# Reviewing a nanobody against a cupin domain

A surface made largely of loops rich in glycine, alanine and proline offers a binder few large side chains to grip. The binder has to make use of exposed backbone, shallow nonpolar patches and a few charges, while compensating for the water it displaces from polar groups. That was the problem posed by this site on a bacterial cupin type-2 domain-containing protein. All structures and binding outcomes here came from computation, and none from experiment.

Target sequence: MEVIPRNPEAATEILPGVFKTPKVKTDALEVLELEIMPGAALDPHDMPCFVTFFAIEGTGTFTYGDRVVTVPAGDMVRANTGTERFWANRGTTKLRLLVVKSLGEK

Starting nanobody (VHH), 117 residues: QVQLQESGGGLVQAGGSLRLSCKASGITISDAQMTWYRQAPGKERELVALIDPEGDTKTVDSVKGRFTISRDNVQNTVYLEMNNLKPEDTAVYYCNALDFVRARAYWGQGTQVTVSS

Folding the sequences together gives this model.
């Protein structure tokens, strides 16, 4: 049993206004937090694994291929491989996401 | 290449007015959410005002009624009209573009505004 505290001191800015905080990484699973400030975005990308996003705080705009959806706090998005996606914060408060990468899942 | 160039900053007495400009190249501002930020020494960047692709605006309470964001789509330029300036408005002002077509965020280098008492 392991308790992994929220560790904001470990956050690194990976793009202007986008901060990543690692939590867990194993061969099967990676868990991290993303903080996305207003006007910031995580660049379009495709992941070689299934990714689950949970909105902890704020409201995000999620683009998945040609679909654009609004994701408020408390909502979850699951994204398959093979489709380009990105997150943007079009709001006025920060967006905080829990990100779970399922490295062994199809 | 995407570039955002801020201009129009300077020294102004309290109660005065300034108009900041952010000229964009490499993107079309009507396809982006455009935001003005500011950062005073020793403080975090704070949002001031934004204008979305539809032309709808939002302004933070501390500058509401004094600052107005607008844009000229022909000139591809975003403006911040600042009236009744106060010493606490002293900061570097940054332009930000959240480009919906390129799916990227861009930042300018900033312009200094100094309001003397």
């Amino acid at each position: 049993m392991e308790v992994i505290p929220r560790n904001p001191e470990a956050a690194t800015e990976i793009l202007p206004g986008v901060f990543k905080t690692p939590k867990v990484k194993t061969d099967a699973l990676e868990v991290l937090e993303l903080e996305i400030m207003p006007g910031a975005a995580l660049d379009p990308h495709d992941m070689p694994c299934f990714v689950t996003f949970f909105a902890i705080e704020g409201t995000g705009t999620f683009t998945y291929g040609d679909r654009v959806v609004t994701v408020p706090a408390g909502d979850m998005v699951r994204a398959n491989t093979g489709t380009e996606r990105f997150w943007a914060n079009r709001g006025t408060t920060k967006l905080r996401l829990l990100v779970v990468k399922s490295l062994g899942e199809k | 290449q995407v570039q955002l160039q801020e201009s129009g900053g300077g020294l102004v007495q309290a109660g005065g007015s300034l108009r900041l400009s952010c000229k964009a190249s490499g993107i079309t501002i009507s396809d982006a959410q455009m935001t003005w930020y500011r950062q005073a020494p020793g403080k975090e960047r704070e949002l001031v005002a934004l204008i979305d692709p539809e032309g709808d605006t939002k302004t933070v309470d501390s500058v509401k009624g004094r600052f107005t964001i607008s844009r000229d789509n022909v000139q591809n330029t975003v403006y911040l009209e600042m009236n009744n300036l106060k010493p606490e408005d002293t900061a570097v002002y940054y332009c930000n573009a959240l480009d919906f077509v390129r799916a990227r965020a861009y930042w300018g280098q900033g312009t200094q505004v100094t309001v003397s008492s």

Numbering runs sequentially along each chain and follows no antibody scheme. Residues belong to the binder unless identified as the target's.

In the starting model, framework Y37 and CDR3 residue N96 hydrogen-bonded to the backbone of target P38 and G39, respectively, while Q33 in CDR1 did so with target R90. L98 and F100 also lay against that arginine, A103 touched target P44 and F86, and R104 formed a salt bridge with target D43. L47, A105 and W107 added nonpolar contacts. Each candidate was built from and compared with the incumbent, the best design up to that point.

## L to W at position 50, L to V at position 98, R to Q at position 104

This candidate was expected to show much weaker binding than the incumbent, and no reliable complex emerged. L50 in CDR2 had only grazed target R90, G91 and T92, whereas L98 had rested on target G39, A88 and R90. The swaps added bulk at the first site, shortened the second and removed the charge facing target D43. Their effects could not be separated.

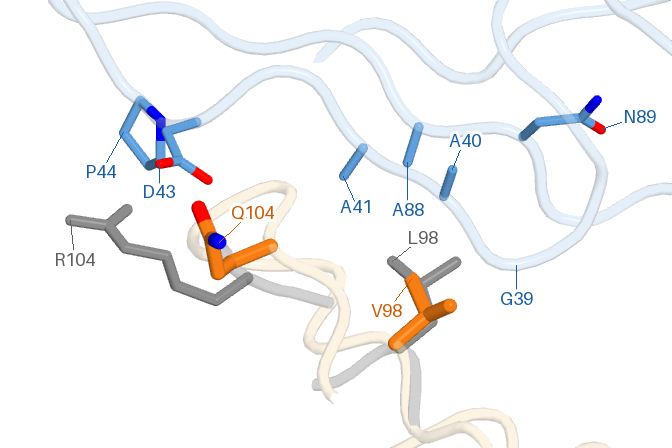
L to V at position 98 and R to Q at position 104, overlaid on the earlier pose near target G39, D43 and A88, with old side chains gray, new ones orange and target residues blue. Each close-up shows one of several predicted models, with close polar atoms joined by dashes; a bond that most other predictions lack is treated as absent in the text.

## Q to V at position 33, L to N at position 98, R to Y at position 102

The variant's affinity was estimated to be far lower than the incumbent's, with its placement left uncertain. Valine could not reproduce the Q33 side-chain hydrogen bond to target R90, and asparagine put a polar amide where leucine had packed. Either might have mattered, as might the change at R102, a CDR3 residue that had merely brushed target P44.

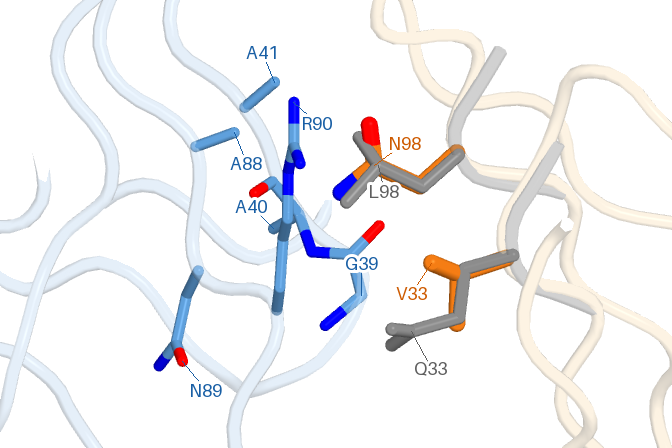
L to N at position 98 and Q to V at position 33, overlaid on the earlier pose near target G39, A88 and R90.

## L to P at position 98, F to I at position 100, R to L at position 104

These swaps were predicted to render the binder much less potent at binding, and the model did not settle on a pose. Two side chains that had lain against target R90 changed together, and the salt-bridge partner of target D43 was removed. Proline might also have distorted CDR3, but no single cause could be assigned.

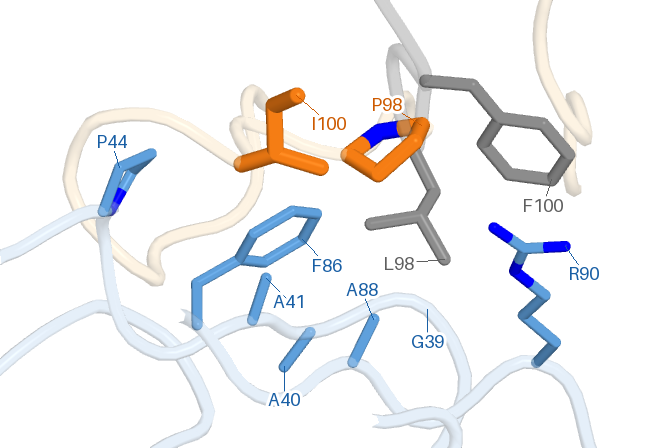
L to P at position 98 and F to I at position 100, overlaid on the earlier pose near target G39, A88 and R90.

## F to I at position 100

With this swap made alone, recognition of the target was predicted to deteriorate, and the pose was uncertain. F100 had packed on target R90. An aromatic face can attract arginine's flat, positively charged guanidinium group through a cation–π interaction. Isoleucine kept the hydrophobicity without the ring, suggesting that nonpolar character alone was insufficient.

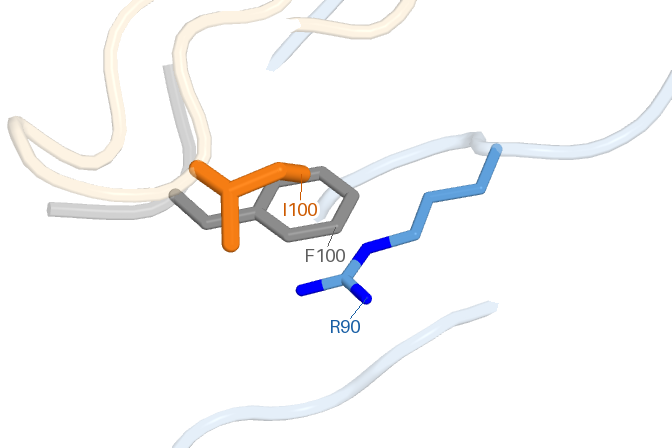
F to I at position 100, beside target R90.

## N to D at position 96

The aspartate variant was expected to bind far more weakly than the incumbent and gave no dependable pose. N96 had both packed on target G39 and hydrogen-bonded to its backbone. Aspartate has nearly the same shape, but lacks the amide's hydrogen-bond donor and carries a charge that is costly to bury. Both differences plausibly counted against it.

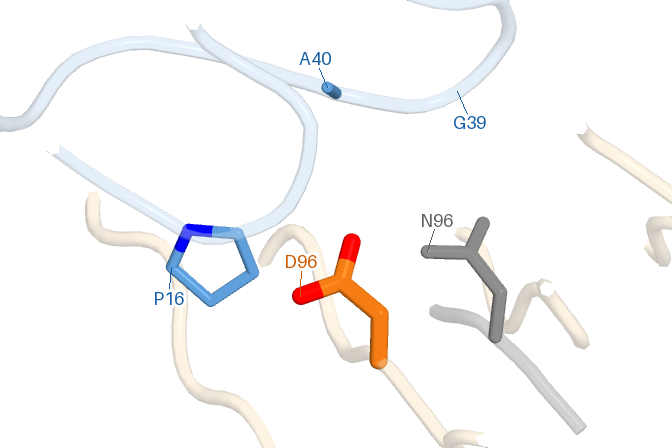
N to D at position 96, with target P16, G39 and A40.

## R to Y at position 104

This variant's affinity was estimated to be close to that of the incumbent, which stayed in place. The salt bridge with target D43 gave way to tyrosine packing on target P44, and Q33 lost its hydrogen bond to target R90. The salt bridge therefore appeared replaceable, perhaps because the ring's contact with proline offset the loss.

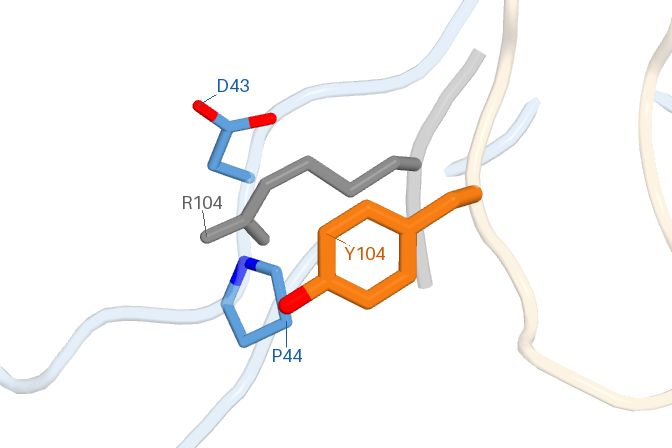
R to Y at position 104, beside target D43 and P44.

## L to T at position 50, R to N at position 104, A to I at position 105

Together, these swaps were predicted to make binding much less potent, and no credible complex was obtained. Threonine replaced a marginal contact, while asparagine offered neither arginine's charge nor tyrosine's ring. In CDR3, A105 had sat against target A40, where a branched isoleucine might have been too bulky. None of these explanations was tested alone.

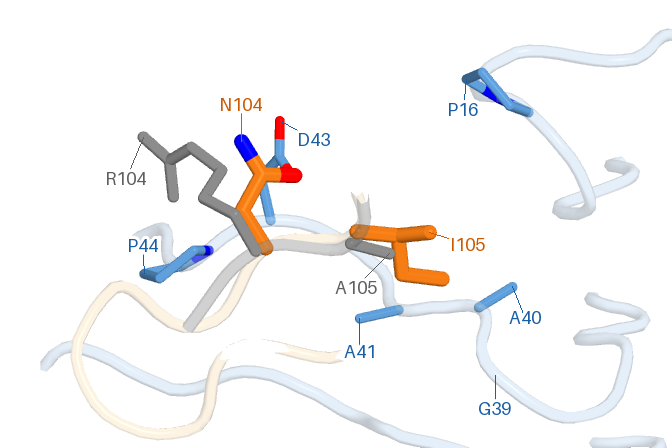
A to I at position 105 and R to N at position 104, overlaid on the earlier pose near target A40, A41, D43 and P44.

## F to W at position 100

With tryptophan in place, recognition was predicted to improve, and this candidate became the incumbent. W100 packed on target R90 as phenylalanine had, although Q33 lost its hydrogen bond to that residue's backbone. The larger, electron-rich indole probably made a better partner for arginine, a reading consistent with the result for isoleucine.

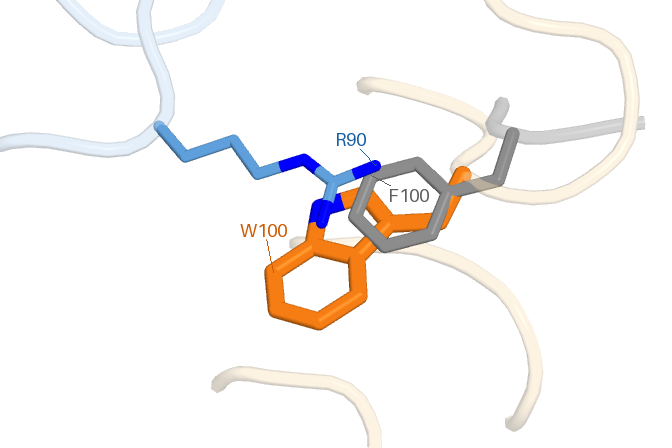
F to W at position 100, beside target R90.

## L to I at position 98

This variant was expected to show much weaker binding than the W100 incumbent, and it could not be placed with confidence. Isoleucine matches leucine in size but branches closer to the backbone. Since L98 had fitted against target G39, A88 and R90, the result suggested a requirement for shape, either at that contact or within CDR3 itself.

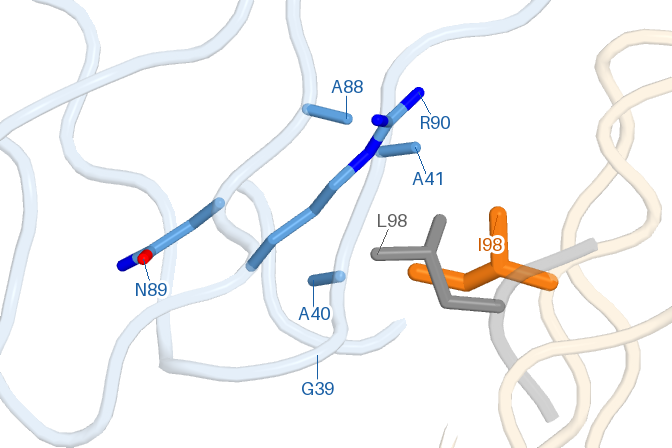
L to I at position 98, with target G39, A88 and R90 among the nearby residues.

## N to K at position 96

The lysine variant's affinity was estimated to be far below the incumbent's, with no trustworthy pose. Lysine can donate hydrogen bonds, but it is charged and much longer than the asparagine that had met the backbone of target G39. With both charge signs now disfavored, a compact neutral group seemed the better fit.

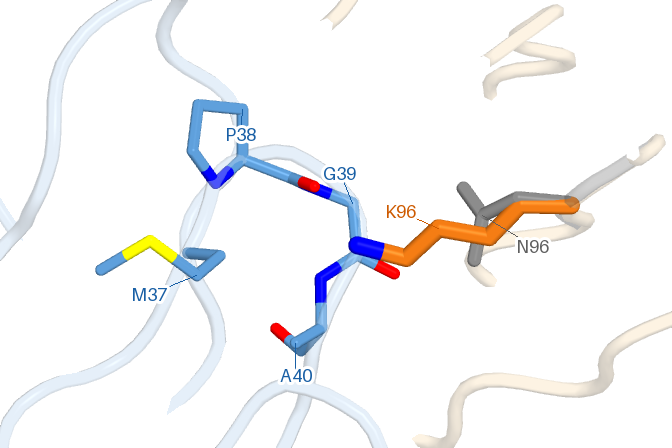
N to K at position 96, overlaid on the earlier pose near target M37, P38, G39 and A40.

## Q to Y at position 33

This swap was predicted to leave the binder much less potent at binding, and its pose was unresolved. In the incumbent, Q33 packed on target R90 without a hydrogen bond. A second aromatic partner for that arginine was chemically plausible, but the rigid ring may not have fitted where flexible glutamine had.

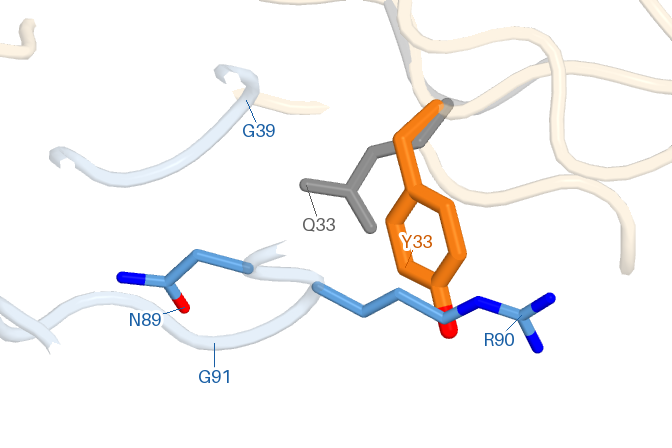
Q to Y at position 33, overlaid on the earlier pose near target N89, R90 and G91.

## A to F at position 103

With this swap, recognition was predicted to improve greatly, and the candidate took over as incumbent. A103 had touched only target F86 in the preceding design. Phenylalanine reached target T61 and V68 on the strands and also packed on target R90, probably covering nonpolar surface that a methyl group could not.

Other contacts shifted too. R104 now packed on target F86, while Q33 and the CDR2 residue K58 gained hydrogen bonds to the backbone of target G91 and T92, respectively. Some of the benefit may thus have come from better seating of the whole binder.

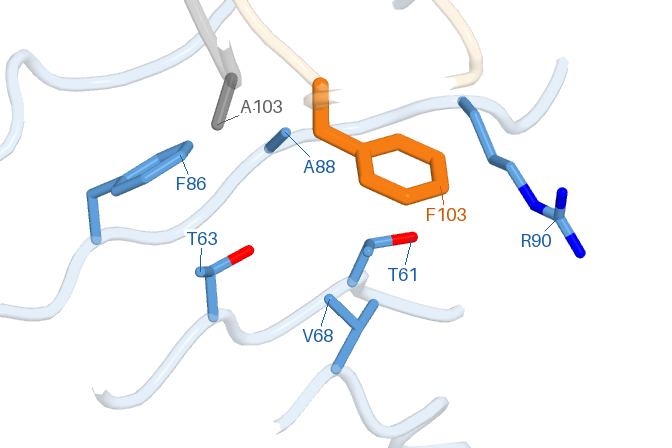
A to F at position 103, with target T61, V68, F86 and R90.

## F to R at position 103

The arginine variant was expected to bind far more weakly than the new incumbent. R103 packed on target T63 and F86 and hydrogen-bonded to the backbone of target G65, but gave up phenylalanine's contacts with target T61, V68 and R90.

Q33 moved its hydrogen bond from target G91 back to R90, and Y37 gained packing on target P38, while both L50's packing and K58's hydrogen bond at target T92 disappeared. The new contacts apparently did not repay those losses, and a positive charge near target R90 may have added a penalty.

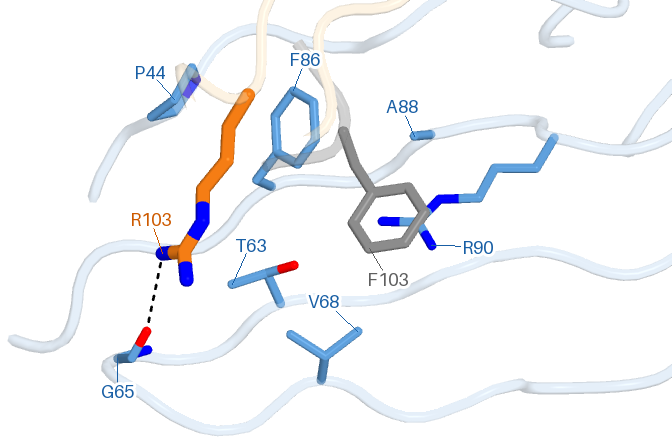
F to R at position 103, with target T63, G65, V68, F86 and R90.

## L to M at position 50, F to V at position 103, A to W at position 105

This candidate's affinity was estimated to be much lower than the incumbent's, and its binding mode was unclear. L50 had by now been packing on target T92, and A105 on target A40 and A41. Valine probably lacked phenylalanine's reach toward the target's strands, and tryptophan may have crowded the alanine contact. The individual contributions, including methionine's, remained unknown.

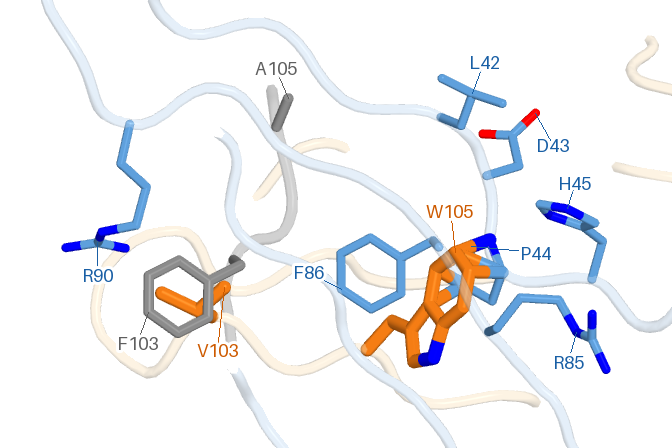
F to V at position 103 and A to W at position 105, with target D43, P44, F86 and R90.

## D to N at position 31, D to N at position 56, T to I at position 57

These swaps were predicted to render the binder more potent at binding, and all three passed into the new incumbent. Position 31 in CDR1 and positions 56 and 57 in CDR2 made no consistent target contact before or after, so contacts did not explain the gain. Removing two negative charges or altering loop conformation might have helped, but no swap could be credited individually.

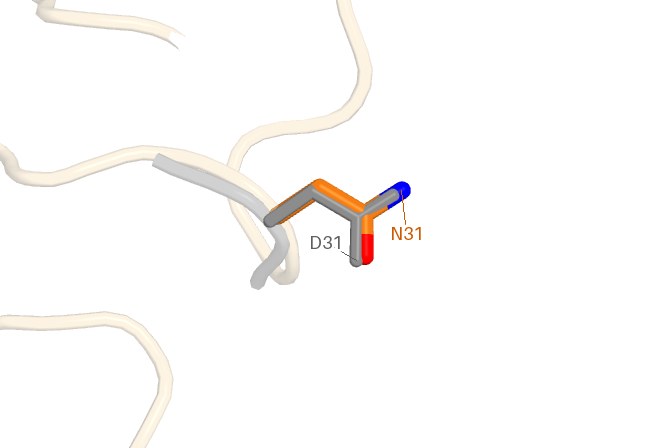
D to N at position 31, with no target residue close enough to be drawn.

## Q to A at position 33, L to I at position 98, F to Y at position 103

With these swaps made, recognition was predicted to deteriorate sharply, and no convincing pose remained. Alanine removed the side chain that had packed on target R90 and hydrogen-bonded to target G91, while tyrosine brought a hydroxyl toward the patch around target T61 and V68. Isoleucine at position 98 had already been strongly disfavored alone, so this result said little about the other two.

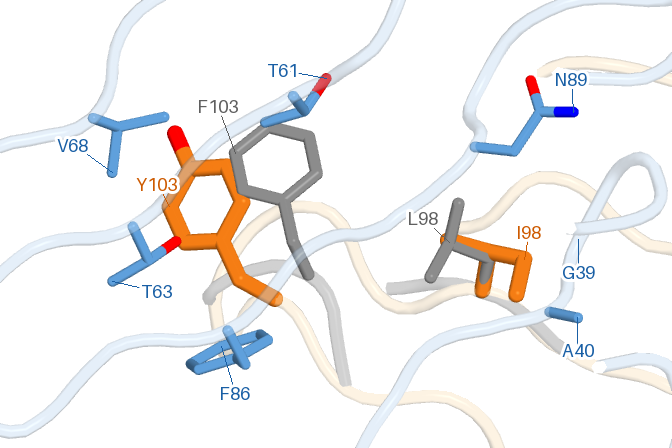
F to Y at position 103 and L to I at position 98, overlaid on the earlier pose near target G39, T61, V68 and F86.

## N to Q at position 96

The glutamine variant was expected to show much weaker binding than the incumbent and lacked a reliable pose. It kept the neutral amide and added just one methylene. Taken with aspartate and lysine, this suggested that the hydrogen bond to target G39 needed both asparagine's chemistry and its length.

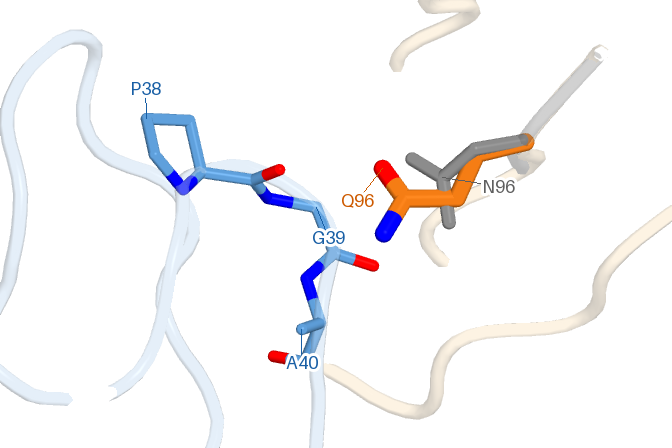
N to Q at position 96, overlaid on the earlier pose near target P38, G39 and A40.

## W to E at position 100

This variant's affinity was estimated to be far lower than the incumbent's, and the complex was poorly defined. Glutamate could in principle have formed a salt bridge with target R90, but it sacrificed the indole's broad packing surface. Across the four residues tried here, an aromatic face appeared to matter more than opposite charge or hydrophobicity alone.

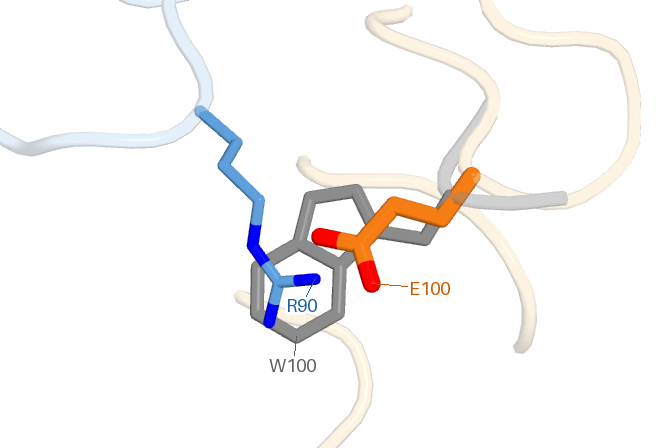
W to E at position 100, overlaid on the earlier pose beside target R90.

## The final design

The best design overall carried F to W at position 100, A to F at position 103, D to N at positions 31 and 56, and T to I at position 57. It was predicted to bind far better than the starting nanobody, with a confidently modelled interface.

Final sequence: QVQLQESGGGLVQAGGSLRLSCKASGITISNAQMTWYRQAPGKERELVALIDPEGNIKTVDSVKGRFTISRDNVQNTVYLEMNNLKPEDTAVYYCNALDWVRFRAYWGQGTQVTVSS

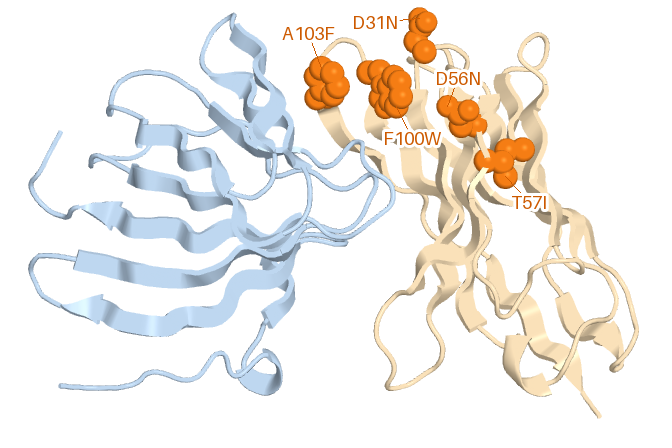
The final complex, with the target pale blue, the binder pale orange and side chains that differ from the start shown as orange spheres.

## What this target wants from a binder

The predictions favored surrounding target R90 with Q33, L98, W100 and F103. Position 100 preferred an aromatic face, with tryptophan ahead of phenylalanine. At position 103, phenylalanine also reached target T61 and V68 and gave the largest predicted gain.

Along the target's exposed backbone, the predictions favored a close fit: asparagine at position 96 and leucine at position 98, both against target G39. The final model also had backbone hydrogen bonds from Y37, Q33 and K58 to target P38, G91 and T92, respectively. Framework R45 paired with target E13, and L47 and W107 packed on target prolines, though Y37, K58 and these three were never varied.

Position 104 showed some latitude, since tyrosine roughly matched arginine in the starting design. The swaps at positions 31, 56 and 57 were supported only as a set. Keeping L50 and the small A105 was the cautious choice, as their alternatives appeared only in combinations.

The predictions argued against charge or extra length at position 96, isoleucine at 98, the nonaromatic replacements tried at 100, tyrosine at 33 and arginine at 103. Even conservative swaps were costly beside target G39, so the models favored preserving that fit while placing aromatic surface against target R90 and the neighboring strands.